# Swaps in a minibinder against GL18286

The target is GL18286, a protein from Neoptera; this sequence may represent just one of its domains. The site under study combines strands, helices and neighbouring loops.

Target sequence: MSSGKILPRRQAVPVLYTRGTHYEVGFDMGRTFGSMIKNFLLLSKPLIETYLPLYQSPKGKQIYNETLESVKDSFPQYIRELEGVADGAEVEFHKVRIAYR

Starting binder, 92 residues: SLRRLRRRFRRRLRALAREHPRAQLGLAAEPDPDGDRIIVHLSVRKPIDPDDDSEVEPWIFAFVFNLDGEDGDPTEDEFVEESIAAVERALQ

Backbone model:
């Protein structure tokens, strides 16, 4: 196994099995994959260079909130799962929501 | 490439979703930090109770596509087929 590798060269078995409410499942996923999630968020150039700066502007924040409300109305369990993921990975919800648009 | 691999998996998962309309299938594919492999996560959610969506029971697989090409490594075609076969078995 290479130094620093999380997964072996030929991993093909389940790496996570979980069951529960959407929040609980999200939390388990965020806890299990937290390092991968944080690394993805730090390395995503569209997120860092475009979407987070836009989110910080008043108009961008308005669009974010309107879009979030629309998704909550249509897919509430998806939002609960994302809340769990953010909490389990110990990252801010808006970063997960924007990255997983 | 990463984009080609994502496109191939998304196409295959759409076909599986048509065959298994009650299942939810997910894809996440990213390079590892060293850049020598691609990690593909595939998720399968089958309903526990088709009348109640309050609880879920996901299975998450991680598949490793090694870019350094050692003997015994699957080709891109073989990698996609083998990964999808594991998802198909979970759908049984």
């Amino acid at each position: 196994m290479s130094s620093g590798k999380i997964l072996p060269r030929r991993q093909a078995v389940p790496v996570l099995y979980t069951r529960g409410t959407h929040y609980e499942v999200g939390f388990d996923m965020g806890r299990t994959f937290g390092s991968m999630i944080k690394n993805f968020l730090l390395l995503s150039k569209p997120l860092i260079e475009t979407y987070l700066p836009l989110y910080q502007s008043p108009k961008g924040k308005q669009i974010y909130n309107e879009t979030l409300e629309s998704v909550k109305d249509s897919f509430p369990q998806y939002i609960r799962e994302l809340e769990g993921v953010a909490d389990g990975a110990e990252v801010e919800f808006h970063k997960v929501r924007i990255a997983y648009r | 490439s990463l984009r080609r691999l994502r496109r191939r998996f998304r196409r295959r998962l759409r076909a599986l979703a048509r065959e298994h309309p009650r299942a939810q299938l997910g894809l996440a594919a990213e390079p590892d930090p060293d850049g020598d492999r691609i990690i593909v996560h595939l998720s399968v959610r089958k309903p526990i109770d088709p009348d109640d969506d309050s609880e879920v029971e996901p299975w998450i697989f991680a598949f490793v596509f090694n870019l350094d090409g050692e003997d015994g490594d699957p080709t891109e075609d073989e990698f996609v087929e083998e990964s999808i076969a594991a998802v198909e078995r979970a759908l049984q």

On the target, the site runs from a loop at Arg10 to Pro14, through strand residues Val15 to Gly20, to Thr21. Helices contribute His22, Val25, Met29, Phe33, Met36, Gln77 and Glu81.

All structures and binding effects here are computed, and none is measured. Each design is built on and compared with the working design, the best so far. Initially that is the starting binder, which cannot be placed on the target with confidence.

## I48K

Introducing I48K into the binder lowers its predicted affinity. A hydrophobic loop residue becomes positively charged, but neither version docks reliably, so no contact explains the loss.

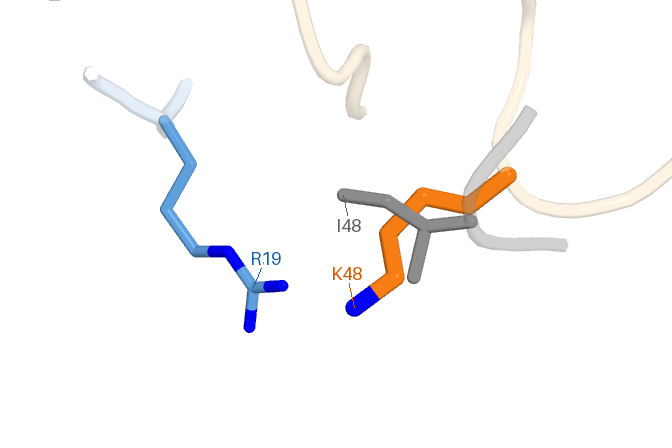
I48K near target Arg19, with the old side chain in gray, the new one in orange and target residues in blue. These views use one predicted model apiece and draw its polar contacts as dashes; only those that persist from model to model count as bonds in the text.

## I48M/E70G

There is reason to expect that I48M/E70G weakens binding. Both swaps lie in binder loops, one adding a flexible side chain and the other removing a charge. The placement stays uncertain, and their effects cannot be separated.

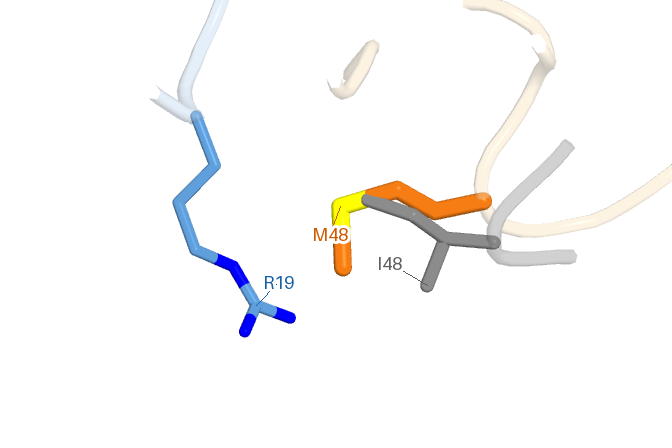
I48M beside target Arg19.

## I60A/P74Y

I60A/P74Y probably impairs binding, by the prediction. It trims a hydrophobic side chain on the binder's third strand and replaces a rigid loop proline with tyrosine. Without a dependable complex, the cause remains open.

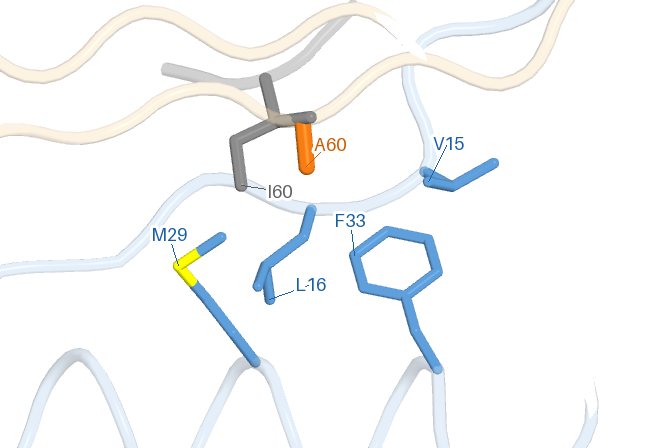
I60A with target Val15, Leu16, Met29 and Phe33.

## F61M

Against the working design, F61M is predicted to leave binding about the same. This third-strand position loses its ring but stays hydrophobic, and no clear binding mode emerges. The starting sequence remains the working design.

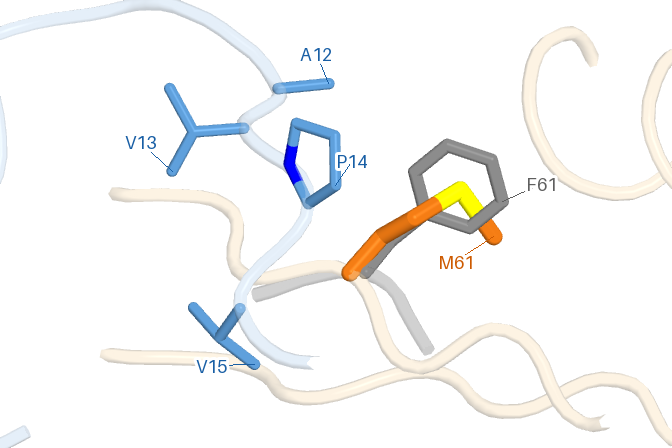
F61M with target Ala12, Val13, Pro14 and Val15.

## A28V/H41W

Introducing A28V/H41W raises the predicted affinity, and the binder now takes a well-defined position. Trp41, on its second strand, rests against target Leu7, Phe33 and Met36. Val28, on its first strand, makes no lasting contact with the target.

A large indole plausibly covers this hydrophobic patch better than the smaller, more polar histidine. Val28 may also help, since valine favors strands, so neither swap gets sole credit. Both enter the working design.

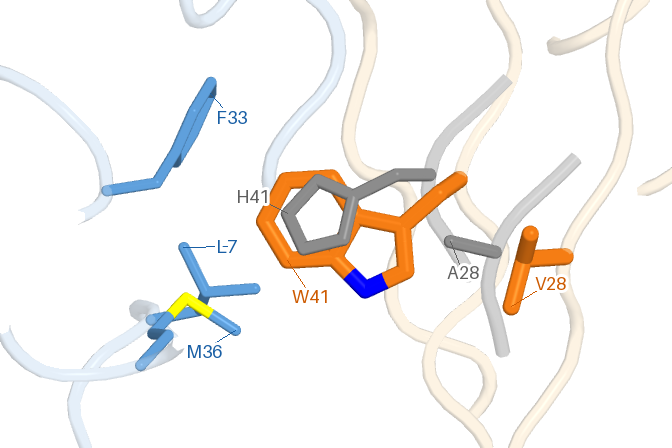
A28V/H41W with target Leu7, Phe33 and Met36.

## D36E/R37V

D36E/R37V is expected to make binding weaker. In the working design, loop residue Asp36 forms a salt bridge with target Lys5. Binder Arg37, on the second strand, lies against that same lysine and hydrogen-bonds to the backbone of target Leu7. After the swaps, the placement is uncertain. Valine removes a pairing of like charges, but losing the hydrogen bond or lengthening the acid may cost more.

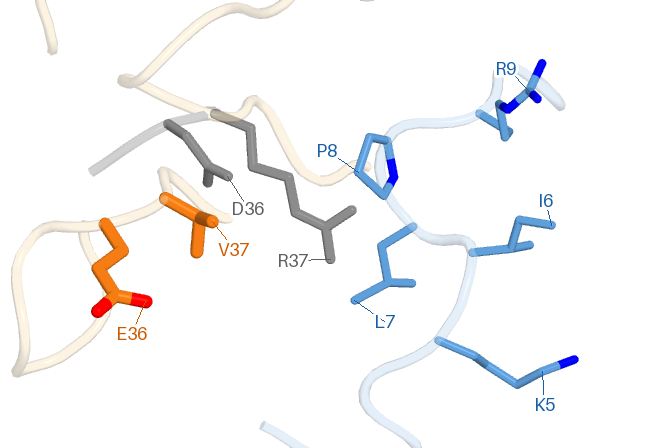
D36E/R37V along the target stretch from Lys5 to Arg9.

## E57Q

In the model, E57Q probably impairs binding. Glu57, on the binder's third strand, hydrogen-bonds to target Tyr17 and lies against both Tyr17 and Arg19. Glutamine has nearly the same shape, yet the complex becomes ill-defined. This suggests that the negative charge matters, as a stronger hydrogen-bond acceptor or a complement to the arginine.

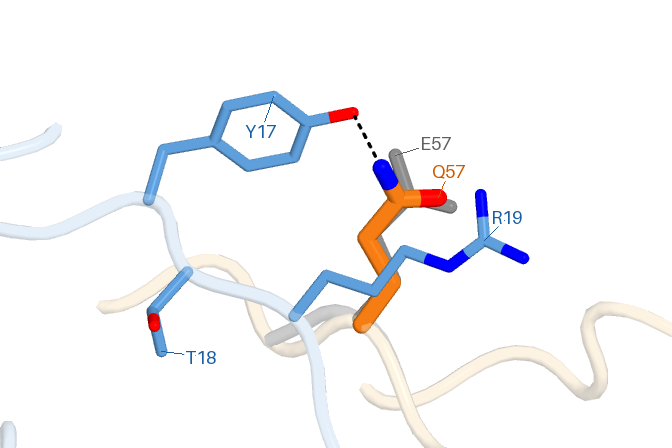
E57Q with target Tyr17, Thr18 and Arg19.

## D68E

Against the working design, D68E is predicted to give a poorer binder. Asp68, in a binder loop, forms a salt bridge with target Arg9. Glutamate keeps the charge, but the binder no longer docks convincingly, perhaps because the extra methylene misplaces the carboxylate.

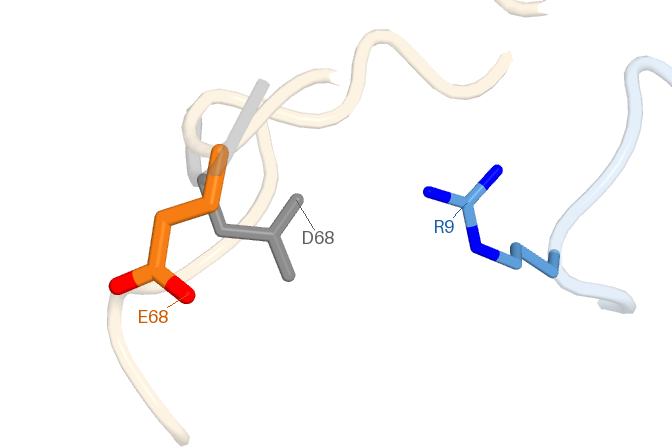
D68E beside target Arg9.

## D53A

Introducing D53A decreases the computed affinity and leaves the placement unresolved. Binder Asp53 sits in a loop and hydrogen-bonds to target His22 through its backbone. Alanine could do the same, so the contact does not explain the result. The aspartate side chain may instead help shape the loop.

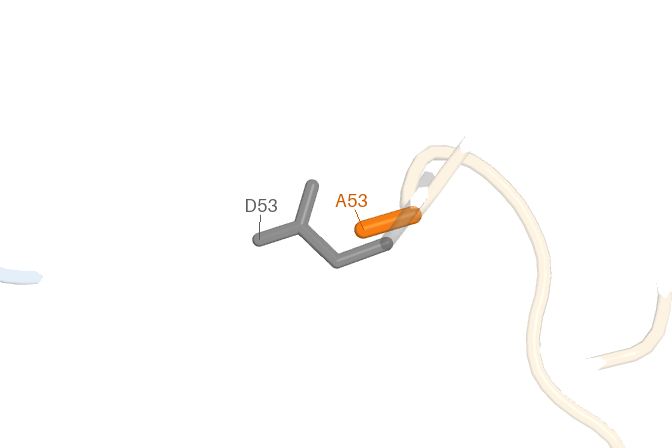
D53A, with no target residue near enough to be drawn.

## F61I

There is reason to expect weaker binding with F61I. The ring of binder Phe61 lies against target Val13 and Pro14, whereas the isoleucine design finds no reliable position. A side chain branched close to the backbone may fit this loop poorly despite being hydrophobic.

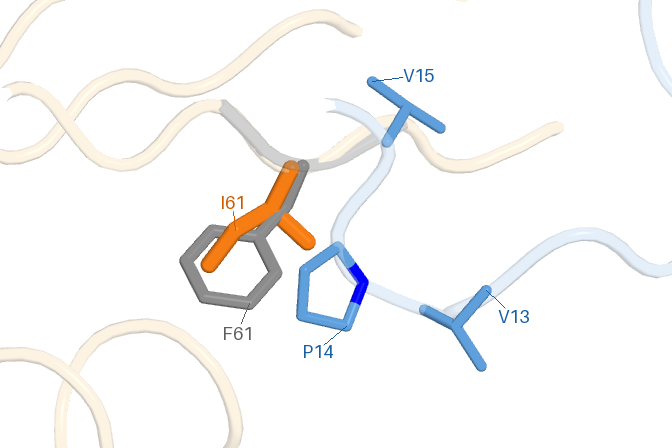
F61I with target Val13, Pro14 and Val15.

## A62D

A62D probably impairs binding, and the predicted loss is large. Ala62, on the binder's third strand, touches target Leu7; with aspartate, the complex cannot be modelled confidently. A likely reason is the cost of stripping water from a short, charged side chain in hydrophobic surroundings.

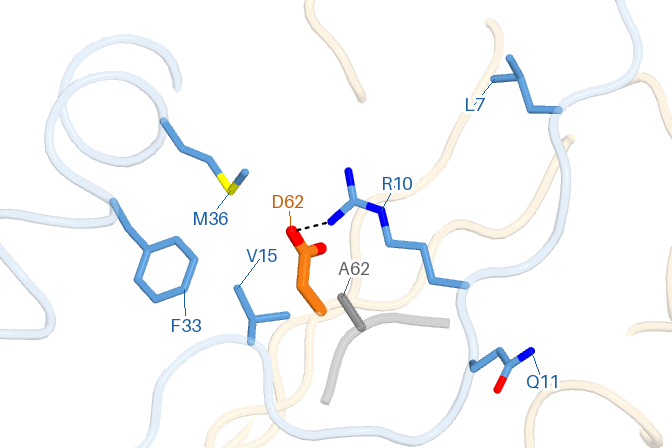
A62D among target Leu7, Arg10, Gln11, Val15, Phe33 and Met36.

## I60M

Compared with the working design, I60M is predicted to bind less well. Binder Ile60 makes backbone hydrogen bonds with target Val15 and Leu16, while its side chain nestles against Leu16, Met29 and Phe33. Methionine leaves the docking uncertain. Isoleucine's compact, strand-favoring shape may support both the pairing and the packing.

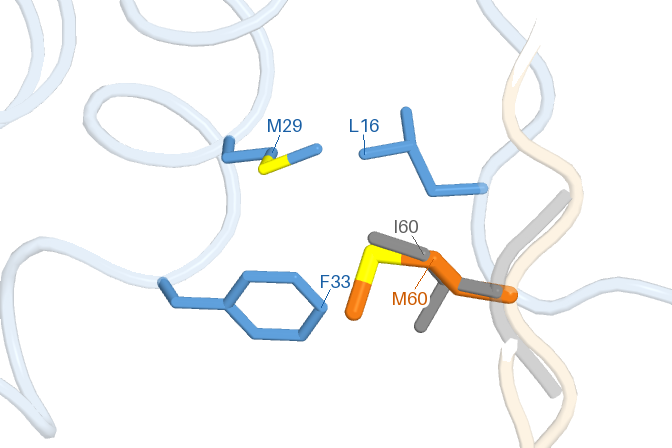
I60M with target Leu16, Met29 and Phe33.

## F61Q

Introducing F61Q increases the predicted affinity. Binder Gln61 lies against target Val15, whereas phenylalanine touches Val13 and Pro14. Binder Trp59 also moves from target Pro14 to Val15. Meanwhile, binder Ile60 loses its backbone hydrogen bond to target Val15, and binder Ala62 loses touch with target Leu7.

These mixed changes do not clearly explain the gain. F61Q joins A28V/H41W in the working design.

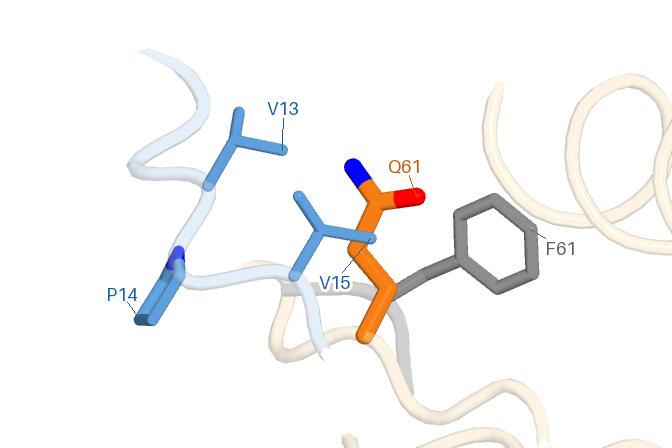
F61Q with target Val13, Pro14 and Val15.

## I60L/E70G

I60L/E70G can be expected to weaken binding. Binder Leu60 keeps the backbone hydrogen bond to target Leu16 and still touches Met29 and Phe33, but no longer packs against Leu16. In the binder loop, Gly70 gives up the salt bridge and packing that Glu70 has with target Arg9. Either loss could be responsible.

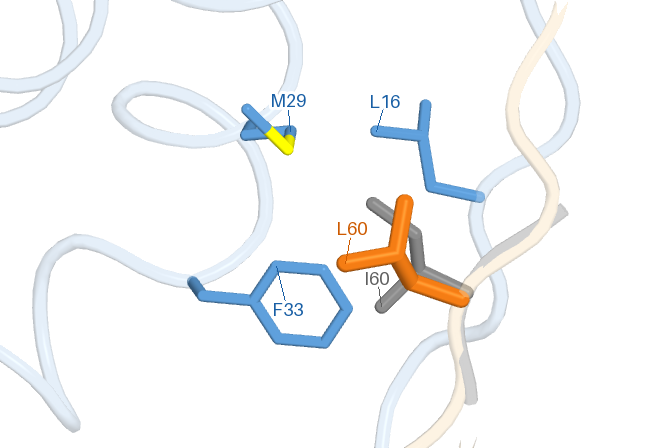
I60L with target Leu16, Met29 and Phe33.

## E55G/E57R

By the prediction, E55G/E57R probably impairs binding severely. Binder loop residue Glu55 forms a salt bridge with target Arg19 and touches Gly20, while binder Glu57 engages target Tyr17 and Arg19. With both acids gone, no dependable complex remains. Lost attraction and new repulsion around target Arg19 are plausible causes, and glycine may also loosen the loop.

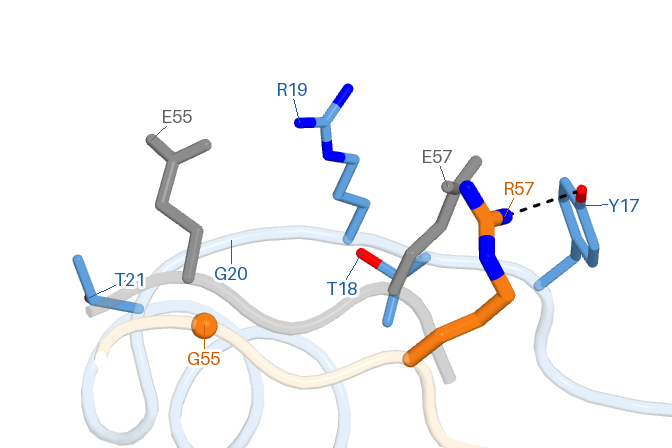
E55G/E57R along the target stretch from Tyr17 to Thr21.

## P58L/A62R

Against the working design, P58L/A62R is predicted to give a better binder. On the third strand, Leu58 retains proline's backbone hydrogen bond to target Thr18 and its packing against Thr18 and Val25, and now reaches Met29 too. Binder Ala62 rests on target Met36 in the working design, whereas Arg62 only grazes Val15.

The binder also shifts. Its Glu55 meets target Thr21, and its Glu57 gains a salt bridge with target Arg19. Binder Asp32 and Asp34 lose their salt bridges to target Lys5, and binder Pro33 leaves target Leu43. Leucine may fill the hydrophobic surface better and suit a strand better than proline, but its contribution is not isolated. Both swaps are carried forward.

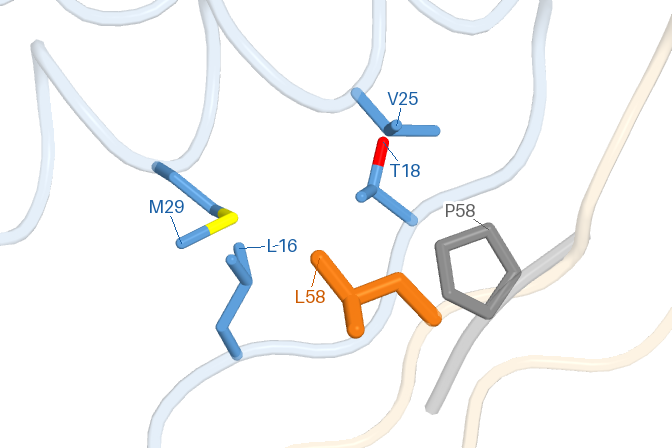
P58L with target Leu16, Thr18, Val25 and Met29.

## L58D

Introducing L58D sharply decreases the predicted affinity. Binder Asp58 keeps the backbone hydrogen bond to target Thr18 and the contact with Val25, but loses packing against Thr18 and Met29 and sits close to target Glu81. Poorer hydrophobic cover and repulsion between the acids likely combine. New salt bridges from binder Glu70 and Asp73 to target Arg9 do not compensate.

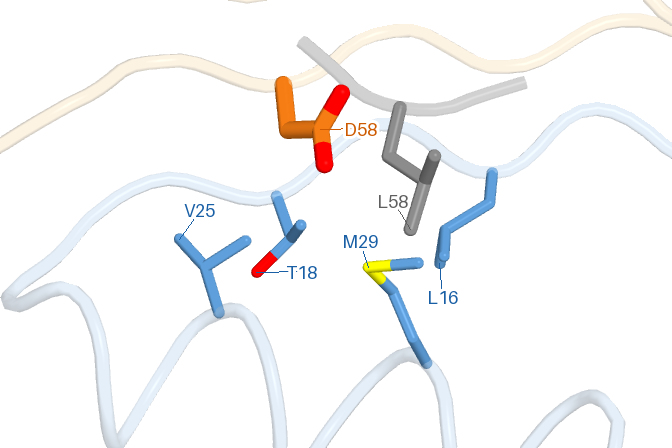
L58D with target Leu16, Thr18, Val25 and Met29.

## Q61F

There is reason to expect that Q61F strengthens binding. In the current working design, Gln61 hydrogen-bonds to the backbone of target Val13 and Val15 and touches Pro14. Phenylalanine gives up those bonds and lays its ring against Val13 and Pro14. Binder Ile60 gains packing against target Val15, while binder Glu57 loses its packing and salt bridge with target Arg19.

The swap is kept, undoing F61Q. Because P58L/A62R arrives between the two, the preference at position 61 appears to depend on its neighbours and on how the binder sits.

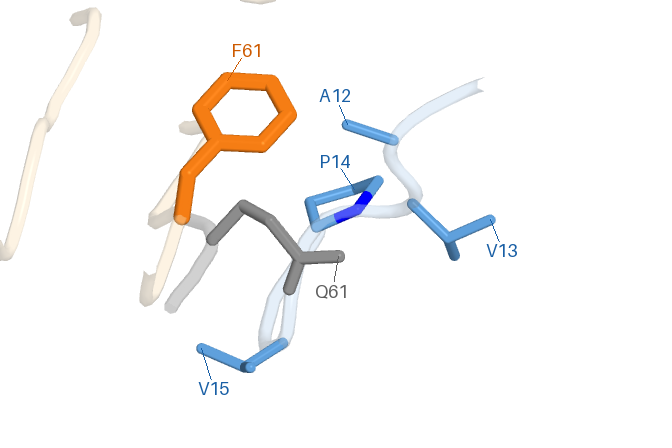
Q61F with target Ala12, Val13, Pro14 and Val15.

## A28V/H41W/P58L/A62R and what the target wants

The best design overall carries A28V/H41W/P58L/A62R. It is predicted to bind far better than the start, through a confidently modelled interface.

Final sequence: SLRRLRRRFRRRLRALAREHPRAQLGLVAEPDPDGDRIIVWLSVRKPIDPDDDSEVELWIFRFVFNLDGEDGDPTEDEFVEESIAAVERALQ

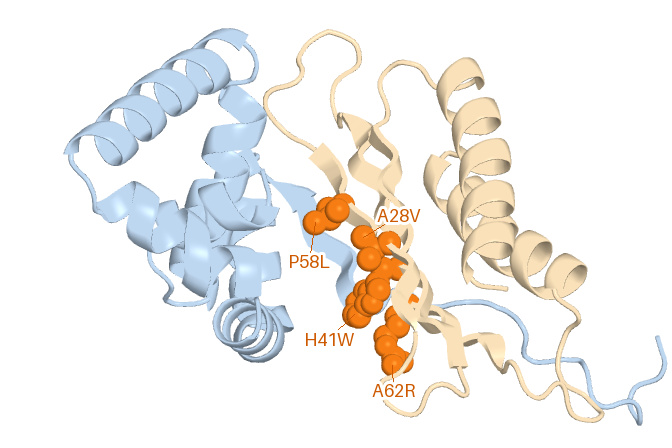
The whole final complex, with the target in pale blue, the binder in pale orange and side chains that differ from the start as orange spheres.

The predictions favor a binder strand that pairs with the target's strand. Backbone hydrogen bonds join binder Val56 to target Gly20, Leu58 to Thr18, and Ile60 to Val15 and Leu16. Hydrophobic side chains then cover the adjoining helical surface: leucine at 58 over target Val25 and Met29, isoleucine at 60 over Met29 and Phe33, and tryptophan at 41 over Phe33 and Met36. Binder Trp59, Phe61 and Phe63 add aromatic packing between target Ala12 and Tyr17, although phenylalanine beats glutamine at 61 only with P58L/A62R present.

Around this core, the predictions favor keeping the binder's acids at 53, 55, 57 and 68, with Glu57 hydrogen-bonded to target Tyr17. Binder Arg45 and Glu82 form salt bridges with target Glu81 and Arg10 respectively, though no swap tests them.

The changes most disfavored are aspartate at binder position 58 or 62 and the combined replacement of Glu55 and Glu57 by glycine and arginine. Position 62 does accommodate arginine alongside Leu58, so charge as such is not excluded there. Even conservative swaps such as I60M and D68E lower predicted affinity, which suggests that side-chain shape and reach matter as well as chemical class.